# Fitting a nanobody to a polymorphic toxin domain

A tyrosine sits on a loop of the target, offering a binder both an aromatic ring to lean on and a hydroxyl group to hydrogen bond with. The target is a polymorphic toxin type 50 domain-containing protein from Enterococcus, and the binder is a 119-residue nanobody. All structures and binding effects here are computed, so experiments might tell a different story.

Target sequence: MKDFRYDNKYDNIRSKINAEKFNRHIRGTKEYEAYLARGTRTGQAPSYLTISAKKAQQLISENVKDFNIAKQRIDFGSNIGYYVDQKTGKTQATTVGVVHVSKTGIHIVPTRPRGG

Starting nanobody: QLQLVESGGGLVQPGGSLRLSCEASGFTFEEQIMYWYRQAPGKQRELVAFIIPLDITAYADSVKGRFTISRDNAKNTVYLQMNSLRPEDTAIYYCAKRLDTSDGIPYYWGKGTPVTVSS

Predicted starting complex, target first:
Amino acid sequence: MKDFRYDNKYDNIRSKINAEKFNRHIRGTKEYEAYLARGTRTGQAPSYLTISAKKAQQLISENVKDFNIAKQRIDFGSNIGYYVDQKTGKTQATTVGVVHVSKTGIHIVPTRPRGG
Amino acid sequence: QLQLVESGGGLVQPGGSLRLSCEASGFTFEEQIMYWYRQAPGKQRELVAFIIPLDITAYADSVKGRFTISRDNAKNTVYLQMNSLRPEDTAIYYCAKRLDTSDGIPYYWGKGTPVTVSS
Repeated sequence: MKDFRYDNKYDNIRSKINAEKFNRHIRGTKEYEAYLARGTRTGQAPSYLTISAKKAQQLISENVKDFNIAKQRIDFGSNIGYYVDQKTGKTQATTVGVVHVSKTGIHIVPTRPRGG
Repeated sequence: QLQLVESGGGLVQPGGSLRLSCEASGFTFEEQIMYWYRQAPGKQRELVAFIIPLDITAYADSVKGRFTISRDNAKNTVYLQMNSLRPEDTAIYYCAKRLDTSDGIPYYWGKGTPVTVSS
């Protein structure tokens, strides 16, 4: 029996969360604080996730069909965090993220909610 | 219709404390980043602190550890607790929020509340 339901090379490398890039959007991490500090002079703050890496990995597994697409916008159907509009400072809960895939792994960036 | 009204400023001796308040109306307060700026005589306005939803905060280096920004969404109010005040903290303190414009990032400013730190 072939285990062809999984593209094991791409799934193992490109489907796994890149911890450093993921943490840029997780409050309380050194990566998030560094990212926030870059925008503090201009009064800007990054969008941030409210889900764990484990939950994010689960959502990626359930919703991403093609790990060769470098960027794709996905509505995960459940709250993943907060989108921060850089012009207005409006901050909205969102179910929508941009999934970024690179040679070193995958991560989610919260983005503008649908209809909002 | 949009309003930001600061209060709580005054004269205080070095080492003292003040708590500033800013009551907001005319927008969905709990969704907005709220800012405190200050302007000393002869100087440009400078960022003091800001707070985003879920109470993420950021501070200018000059006030870190002495000032605390907080918010109460039920009262549409943002606060600045100022401790260990120094003469160089003397300024008019402004509450602010960003406006959505195509021409950059202008703020809506409150009228300001003056703070004087002097013996």

Numbering is sequential along each chain, with no antibody scheme. Target residues are always labelled as such, and all others belong to the nanobody.

The tyrosine is target Y48. The nanobody's CDR2 loop covers it and extends to a helical patch at target Y32, L36 and T40. CDR1 lies along the strand at target G89 to T91, and CDR3 meets the loop at target Q86 to T88. Each mutant is compared with the working design, meaning the best so far.

## CDR2 and CDR3 against the target's loops and helical patch

Applied to the starting design, I52D is predicted to strongly disfavor binding. In CDR2, I52 rests against target A45 and Y48, whereas the aspartate mutant cannot be placed reliably on the target. A methyl group and an aromatic ring probably offer a carboxylate too little in return for the water it must shed.

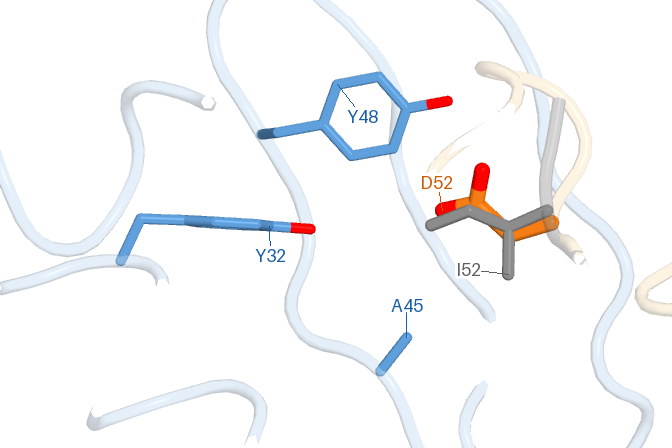
I52D laid onto the earlier pose, with the old side chain gray, the new one orange, and target Y32, A45 and Y48 blue. Throughout, dashed lines are the polar contacts of just the one model drawn; a bond that most other predictions lack is treated as absent in the text.

With R98H and L99E together in CDR3, predicted binding weakens sharply. R98 hydrogen bonds to the backbone of target T42 and Q86 and lies against target T88, while L99 only grazes target K87. The mutant has no dependable binding arrangement. Losing arginine's reach is a plausible cause, but the pair does not separate the two effects.

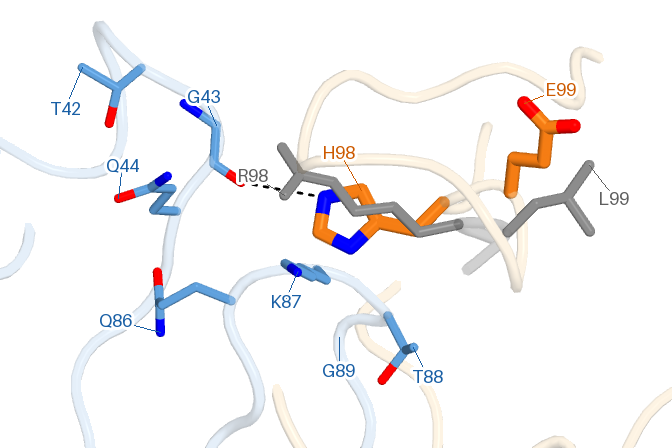
R98H and L99E near target T42 to Q44 and Q86 to G89.

Change: F50G. Predicted effect on the nanobody's hold: much looser. The F50 ring in CDR2 spreads over target L36, T40 and G43. Glycine has no side chain to cover that surface, which likely explains why no convincing complex forms in the model.

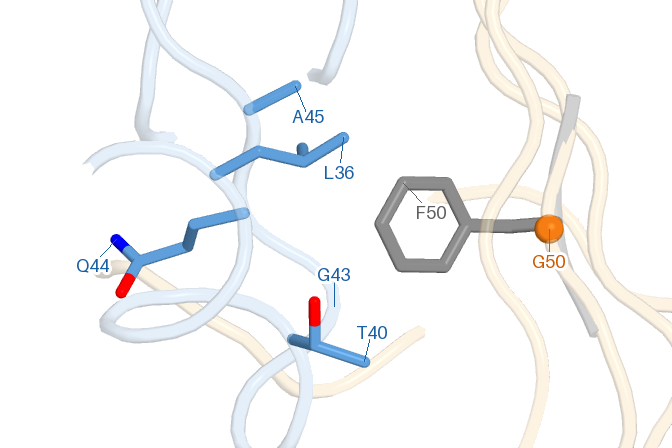
F50G laid onto the earlier pose, beside target L36, T40 and G43.

For the double mutant I52Y and R98N, computed affinity declines steeply. Tyrosine adds bulk where I52 meets target A45 and Y48, and asparagine shortens the side chain that reaches the backbone of target T42 and Q86. The mutant's placement is uncertain, and either mutation could be responsible.

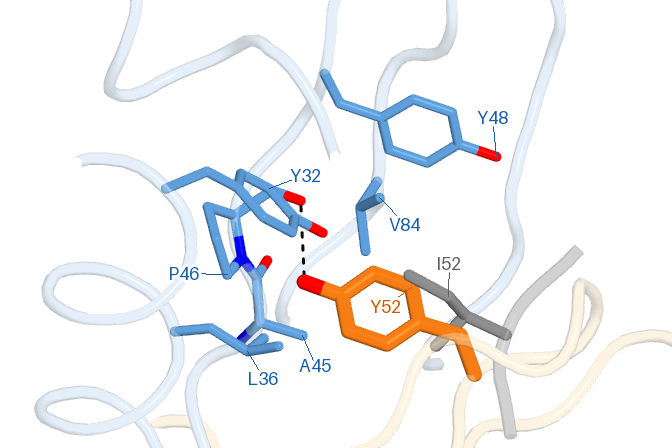
I52Y among target Y32, A45, P46, Y48 and V84.

What I52W does, in the prediction, is greatly reduce binding. Isoleucine's fit against target A45 and Y48 gives way to a poorly defined complex. Tryptophan is also hydrophobic, so the likely trouble is its size and shape. The starting sequence remains the working design.

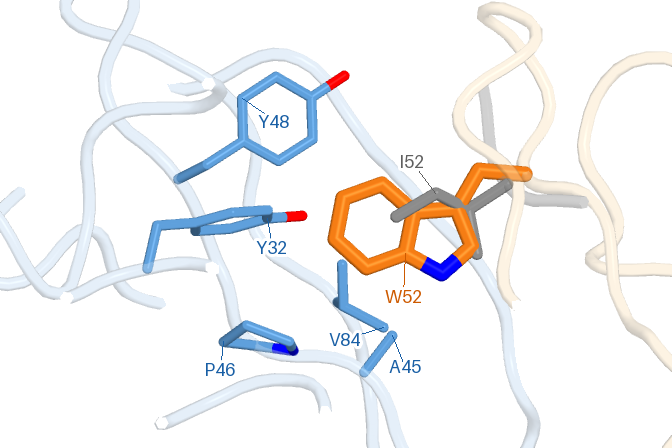
I52W with target Y32, A45, P46, Y48 and V84.

Applied to the working design, the CDR3 pair L99Q and S102P is predicted to favor binding. Q99 brushes target K87, as leucine does, and now target T88 too. Position 102 has no lasting contact before or after. Elsewhere, Q32 gains a hydrogen bond to the backbone of target T88, while D100 stops resting on that residue.

Glutamine may suit this polar edge, and proline may stiffen the loop, but the light contacts cannot assign the credit. Both mutations are carried forward.

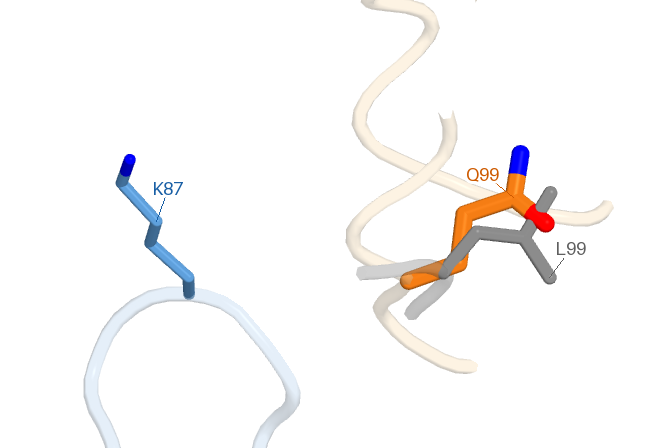
L99Q beside target K87.

With A58W, modelled binding weakens severely. The small methyl group of A58, in CDR2, sits against target L36. With tryptophan there the nanobody finds no settled position, suggesting that the helix leaves too little room for a double ring.

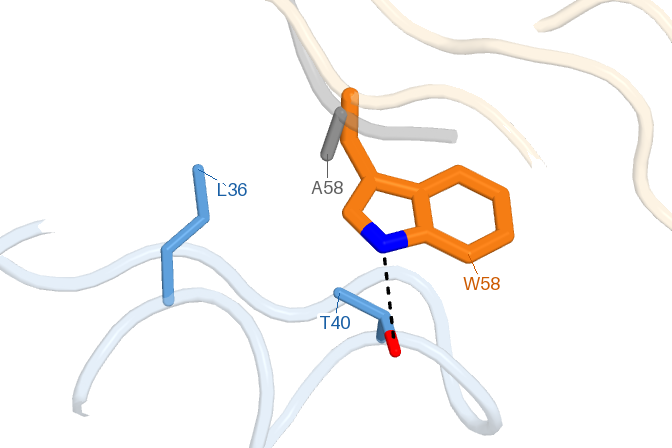
A58W facing target L36 and T40.

Change: A58H. Expected effect on the hold: looser. Histidine keeps the contact with target L36 and adds target T40, but F50 leaves target G43 and Q32 loses its bond to the target T88 backbone. A rigid, polar ring seems to fit here only at a cost elsewhere, so A58 stays.

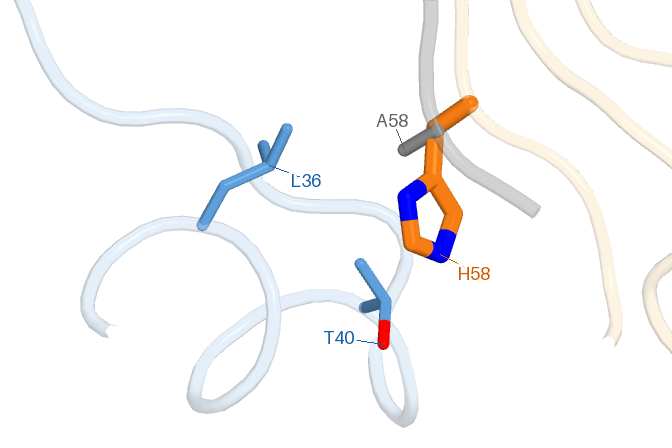
A58H facing target L36 and T40.

For the R98S mutant, predicted affinity falls sharply. In the working design, R98 hydrogen bonds to the backbone of target T42, Q86 and K87 and leans on target T88. Serine yields no trustworthy complex. It can also donate a hydrogen bond, but is presumably far too short to reach those partners.

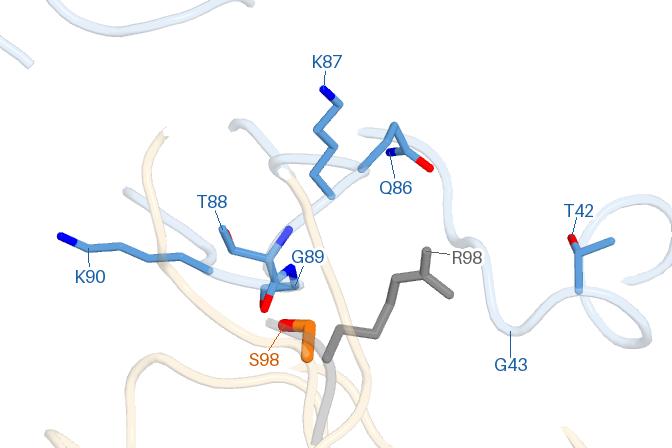
R98S laid onto the earlier pose, near target T42, Q86, K87 and T88.

## CDR2 around the target's tyrosines

What I52Q does is reduce predicted binding. Glutamine preserves isoleucine's contact with target A45 and adds a hydrogen bond to target Y32. However, the P53 backbone loses its bond to target Y48, and Q32 loses its bond to target T88. The penalty is milder than with aspartate or tryptophan, perhaps because glutamine is uncharged and flexible, but I52 is retained.

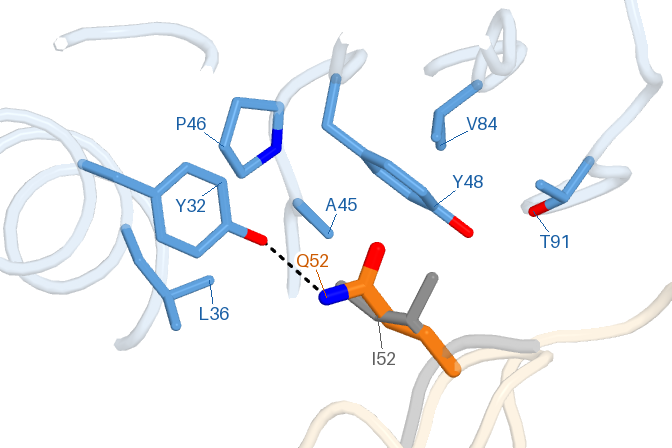
I52Q among target Y32, A45 and Y48.

Applied to the working design, L54Q favors binding in the model. L54 touches target Y82. Glutamine keeps that contact, and also lies against target Y48 and hydrogen bonds to it, while the P53 backbone gives up its own bond to that tyrosine. An amide on a flexible stem plausibly suits tyrosines, whose surfaces are part nonpolar and part polar. L54Q joins the working design.

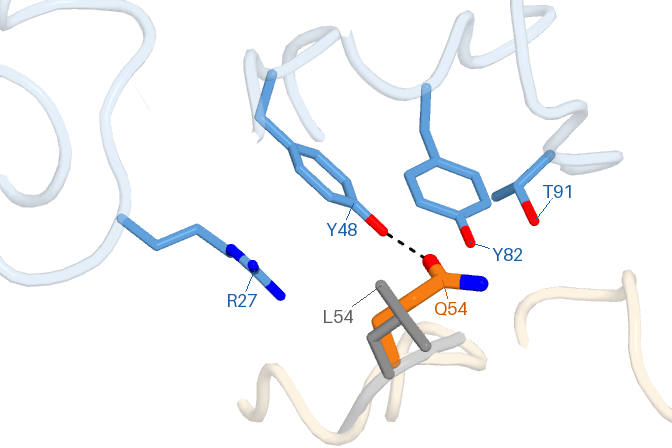
L54Q with target R27, Y48, Y82 and T91.

## The target's loop and strand, and the CDR2 surface

With R98G, computed binding weakens drastically. Glycine removes the side chain that bonds to the backbone of target Q86 and K87 and covers target T88, and no reliable bound structure emerges. Added flexibility in CDR3 may contribute, although the serine mutant suggests that losing arginine is enough.

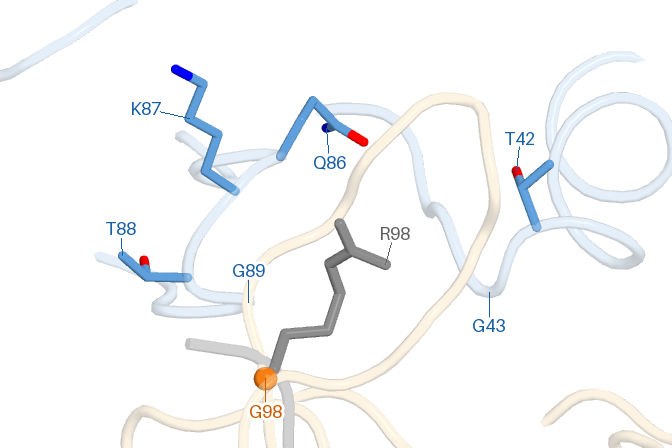
R98G laid onto the earlier pose, near target Q86, K87 and T88.

Change: Q32D in CDR1 with I56Y in CDR2. Predicted effect on the hold: much looser. I56 nestles against target R27, Y32 and Y48. Tyrosine gives up target Y48 but extends to target G28, E33 and L36, hydrogen bonding to target E33 and the target G28 backbone.

Meanwhile, Q32's bonds to the backbone of target T88 and G89 disappear, and D32 only skims target G89 and K90. Backbone bonds from E31 to target T91 and from I33 to target G89 are lost too. The new contacts apparently cannot offset these losses, and neither mutation is kept.

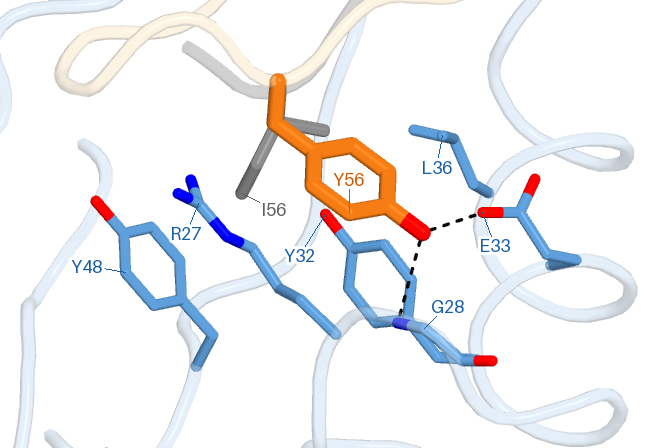
I56Y among target R27, G28, Y32, E33, L36 and Y48.

For Q32D alone, predicted affinity again declines steeply. Aspartate forms a salt bridge with target K90 but loses glutamine's bonds to the backbone of target T88 and G89. E31 also loses a backbone bond to target T91, and R98 trades target Q86 for target T42.

Glutamine's amide can donate hydrogen bonds to backbone carbonyls and a carboxylate cannot, which probably outweighs the charge pairing. Q32D could thus account for the previous result, leaving the effect of I56Y unknown.

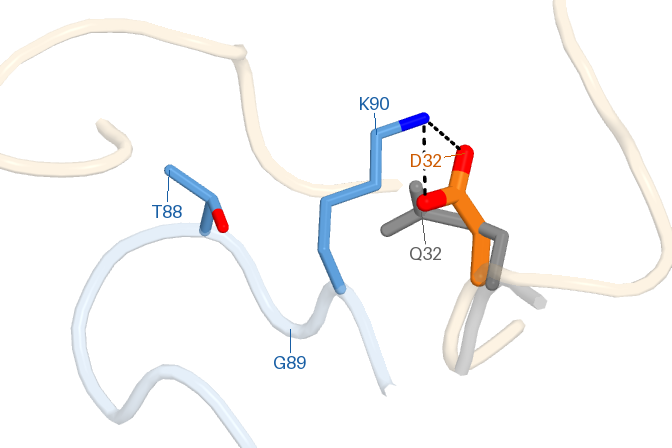
Q32D beside target T88, G89 and K90.

What I52P does is greatly reduce modelled binding. Proline hardly reaches target A45, where isoleucine makes firm contact. F50 and R98 pick up contacts, but in CDR1, E31 and Q32 lose hydrogen bonds to target T91 and T88, respectively. Proline likely underfills the space and may distort CDR2, so being nonpolar appears insufficient here.

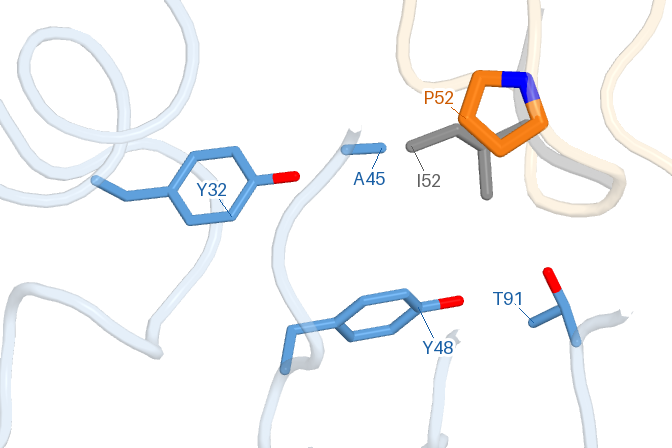
I52P with target Y32, A45, Y48 and T91.

## From CDR3 across to CDR2

Applied to the working design, Y107I is predicted to be roughly binding-neutral. Y107, in CDR3, hydrogen bonds to the backbone of target T42, whereas isoleucine makes no persistent contact. R98 takes up a bond to that same backbone while releasing target K87, which may compensate. With no clear gain, Y107 stays.

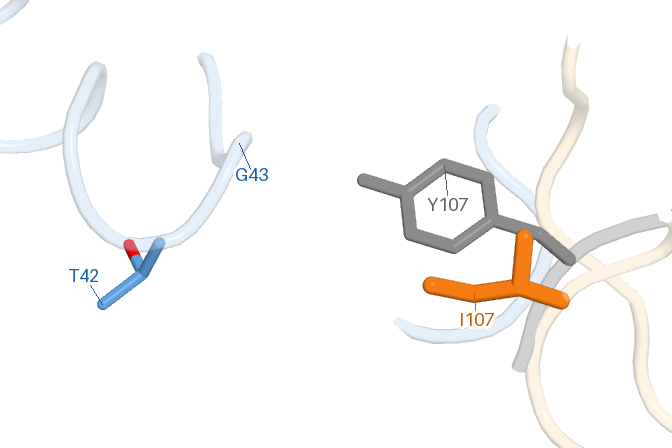
Y107I near target T42 and G43.

With P53R, predicted binding improves greatly. P53, in CDR2, rests on target T91. Arginine keeps that contact, adds a hydrogen bond to the same threonine and lies against target Y82. Its long stem and flat, hydrogen-donating tip seem well matched to a hydroxyl group beside an aromatic ring.

The neighbours adjust as well: I56 gains target L36, F50 shifts from target G43 to target G39, and Q54 loses its hydrogen bond to target Y48. P53R is carried forward.

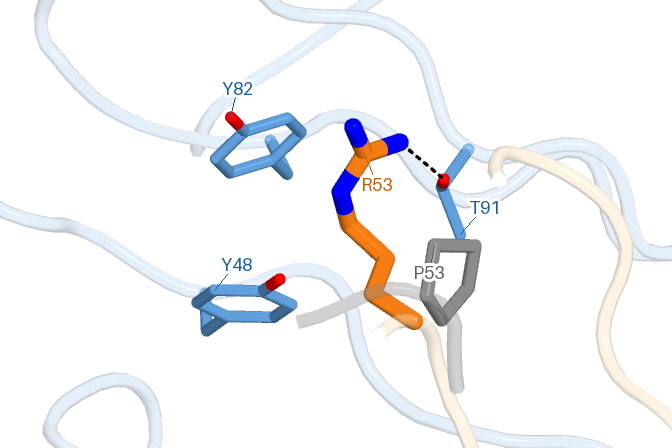
P53R with target Y48, Y82 and T91.

Change: R98Y. Computed effect on the hold: much looser. R98 now bonds to the backbone of target Q86 and K87 and lies across target T88 and G89. The tyrosine mutant has no well-defined position on the target. Bulk alone seems unable to replace arginine's flexible, positively charged fan of hydrogen bond donors.

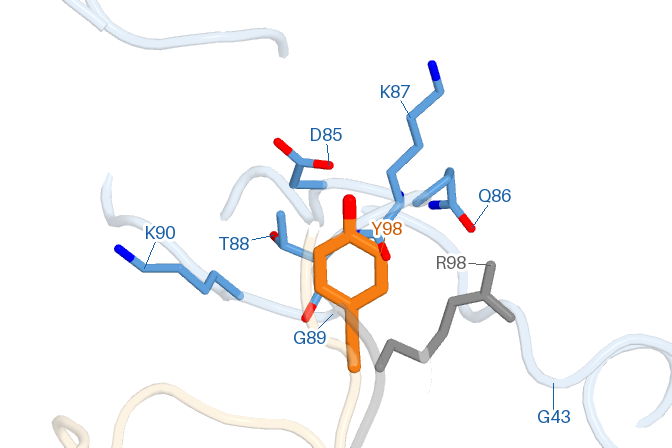
R98Y laid onto the earlier pose, near target G43 and D85 to K90.

For the A58L mutant, predicted affinity holds about steady. Leucine extends alanine's contact with target L36 to target G39 and T40, while F50 loses target T40. Among other shifts, I52 moves from target A45 to target Y48. Leucine appears to redistribute the packing without a net gain, fitting more easily than the rings of histidine or tryptophan. A58 is kept.

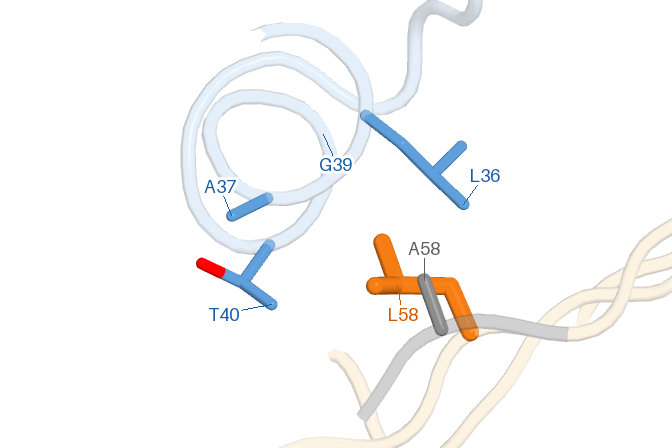
A58L facing target L36, A37, G39 and T40.

## The whole interface

The best design overall carries P53R, L54Q, L99Q and S102P. It is predicted to bind far better than the start, and its interface is modelled with confidence.

Final nanobody: QLQLVESGGGLVQPGGSLRLSCEASGFTFEEQIMYWYRQAPGKQRELVAFIIRQDITAYADSVKGRFTISRDNAKNTVYLQMNSLRPEDTAIYYCAKRQDTPDGIPYYWGKGTPVTVSS

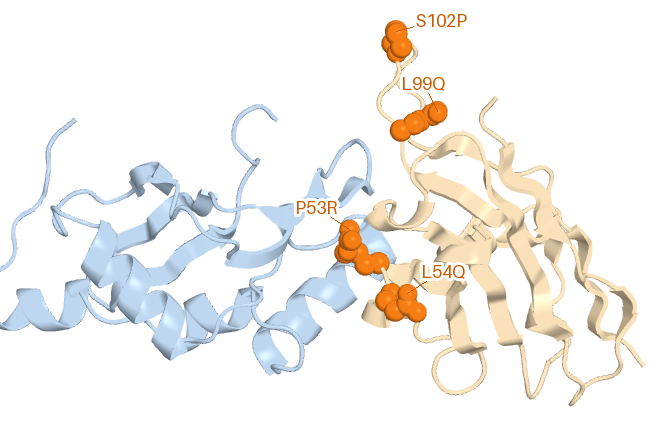
The final complex, with the target pale blue, the nanobody pale orange, and the side chains of P53R, L54Q, L99Q and S102P as orange spheres.

Along target Q86 to T91, the predictions favor hydrogen bond donors that can reach the backbone. That means arginine at 98, where serine, glycine and tyrosine are each very costly, and glutamine over aspartate at 32. E31 and I33 pair with the target's strand through their own backbones, and E31 adds a salt bridge to target K90, though neither position is varied here.

Across the helical patch and target A45, the predictions favor nonpolar side chains of fitting size: phenylalanine at 50, isoleucine at 52, and alanine or leucine at 58. Y35, L47 and I56 complete that surface. Near target Y48, Y82 and T91, the preference turns to long polar side chains, especially arginine at 53, with glutamine at 54. In CDR3, Q99 and P102 are supported only as a pair, and position 107 tolerates isoleucine.

The predictions argue against removing the ring at 50, adding an aromatic ring at 58, or placing a polar residue, a bulky aromatic or proline at 52. They also disfavor gaining a salt bridge at 32 at the expense of hydrogen bonds to the target's backbone.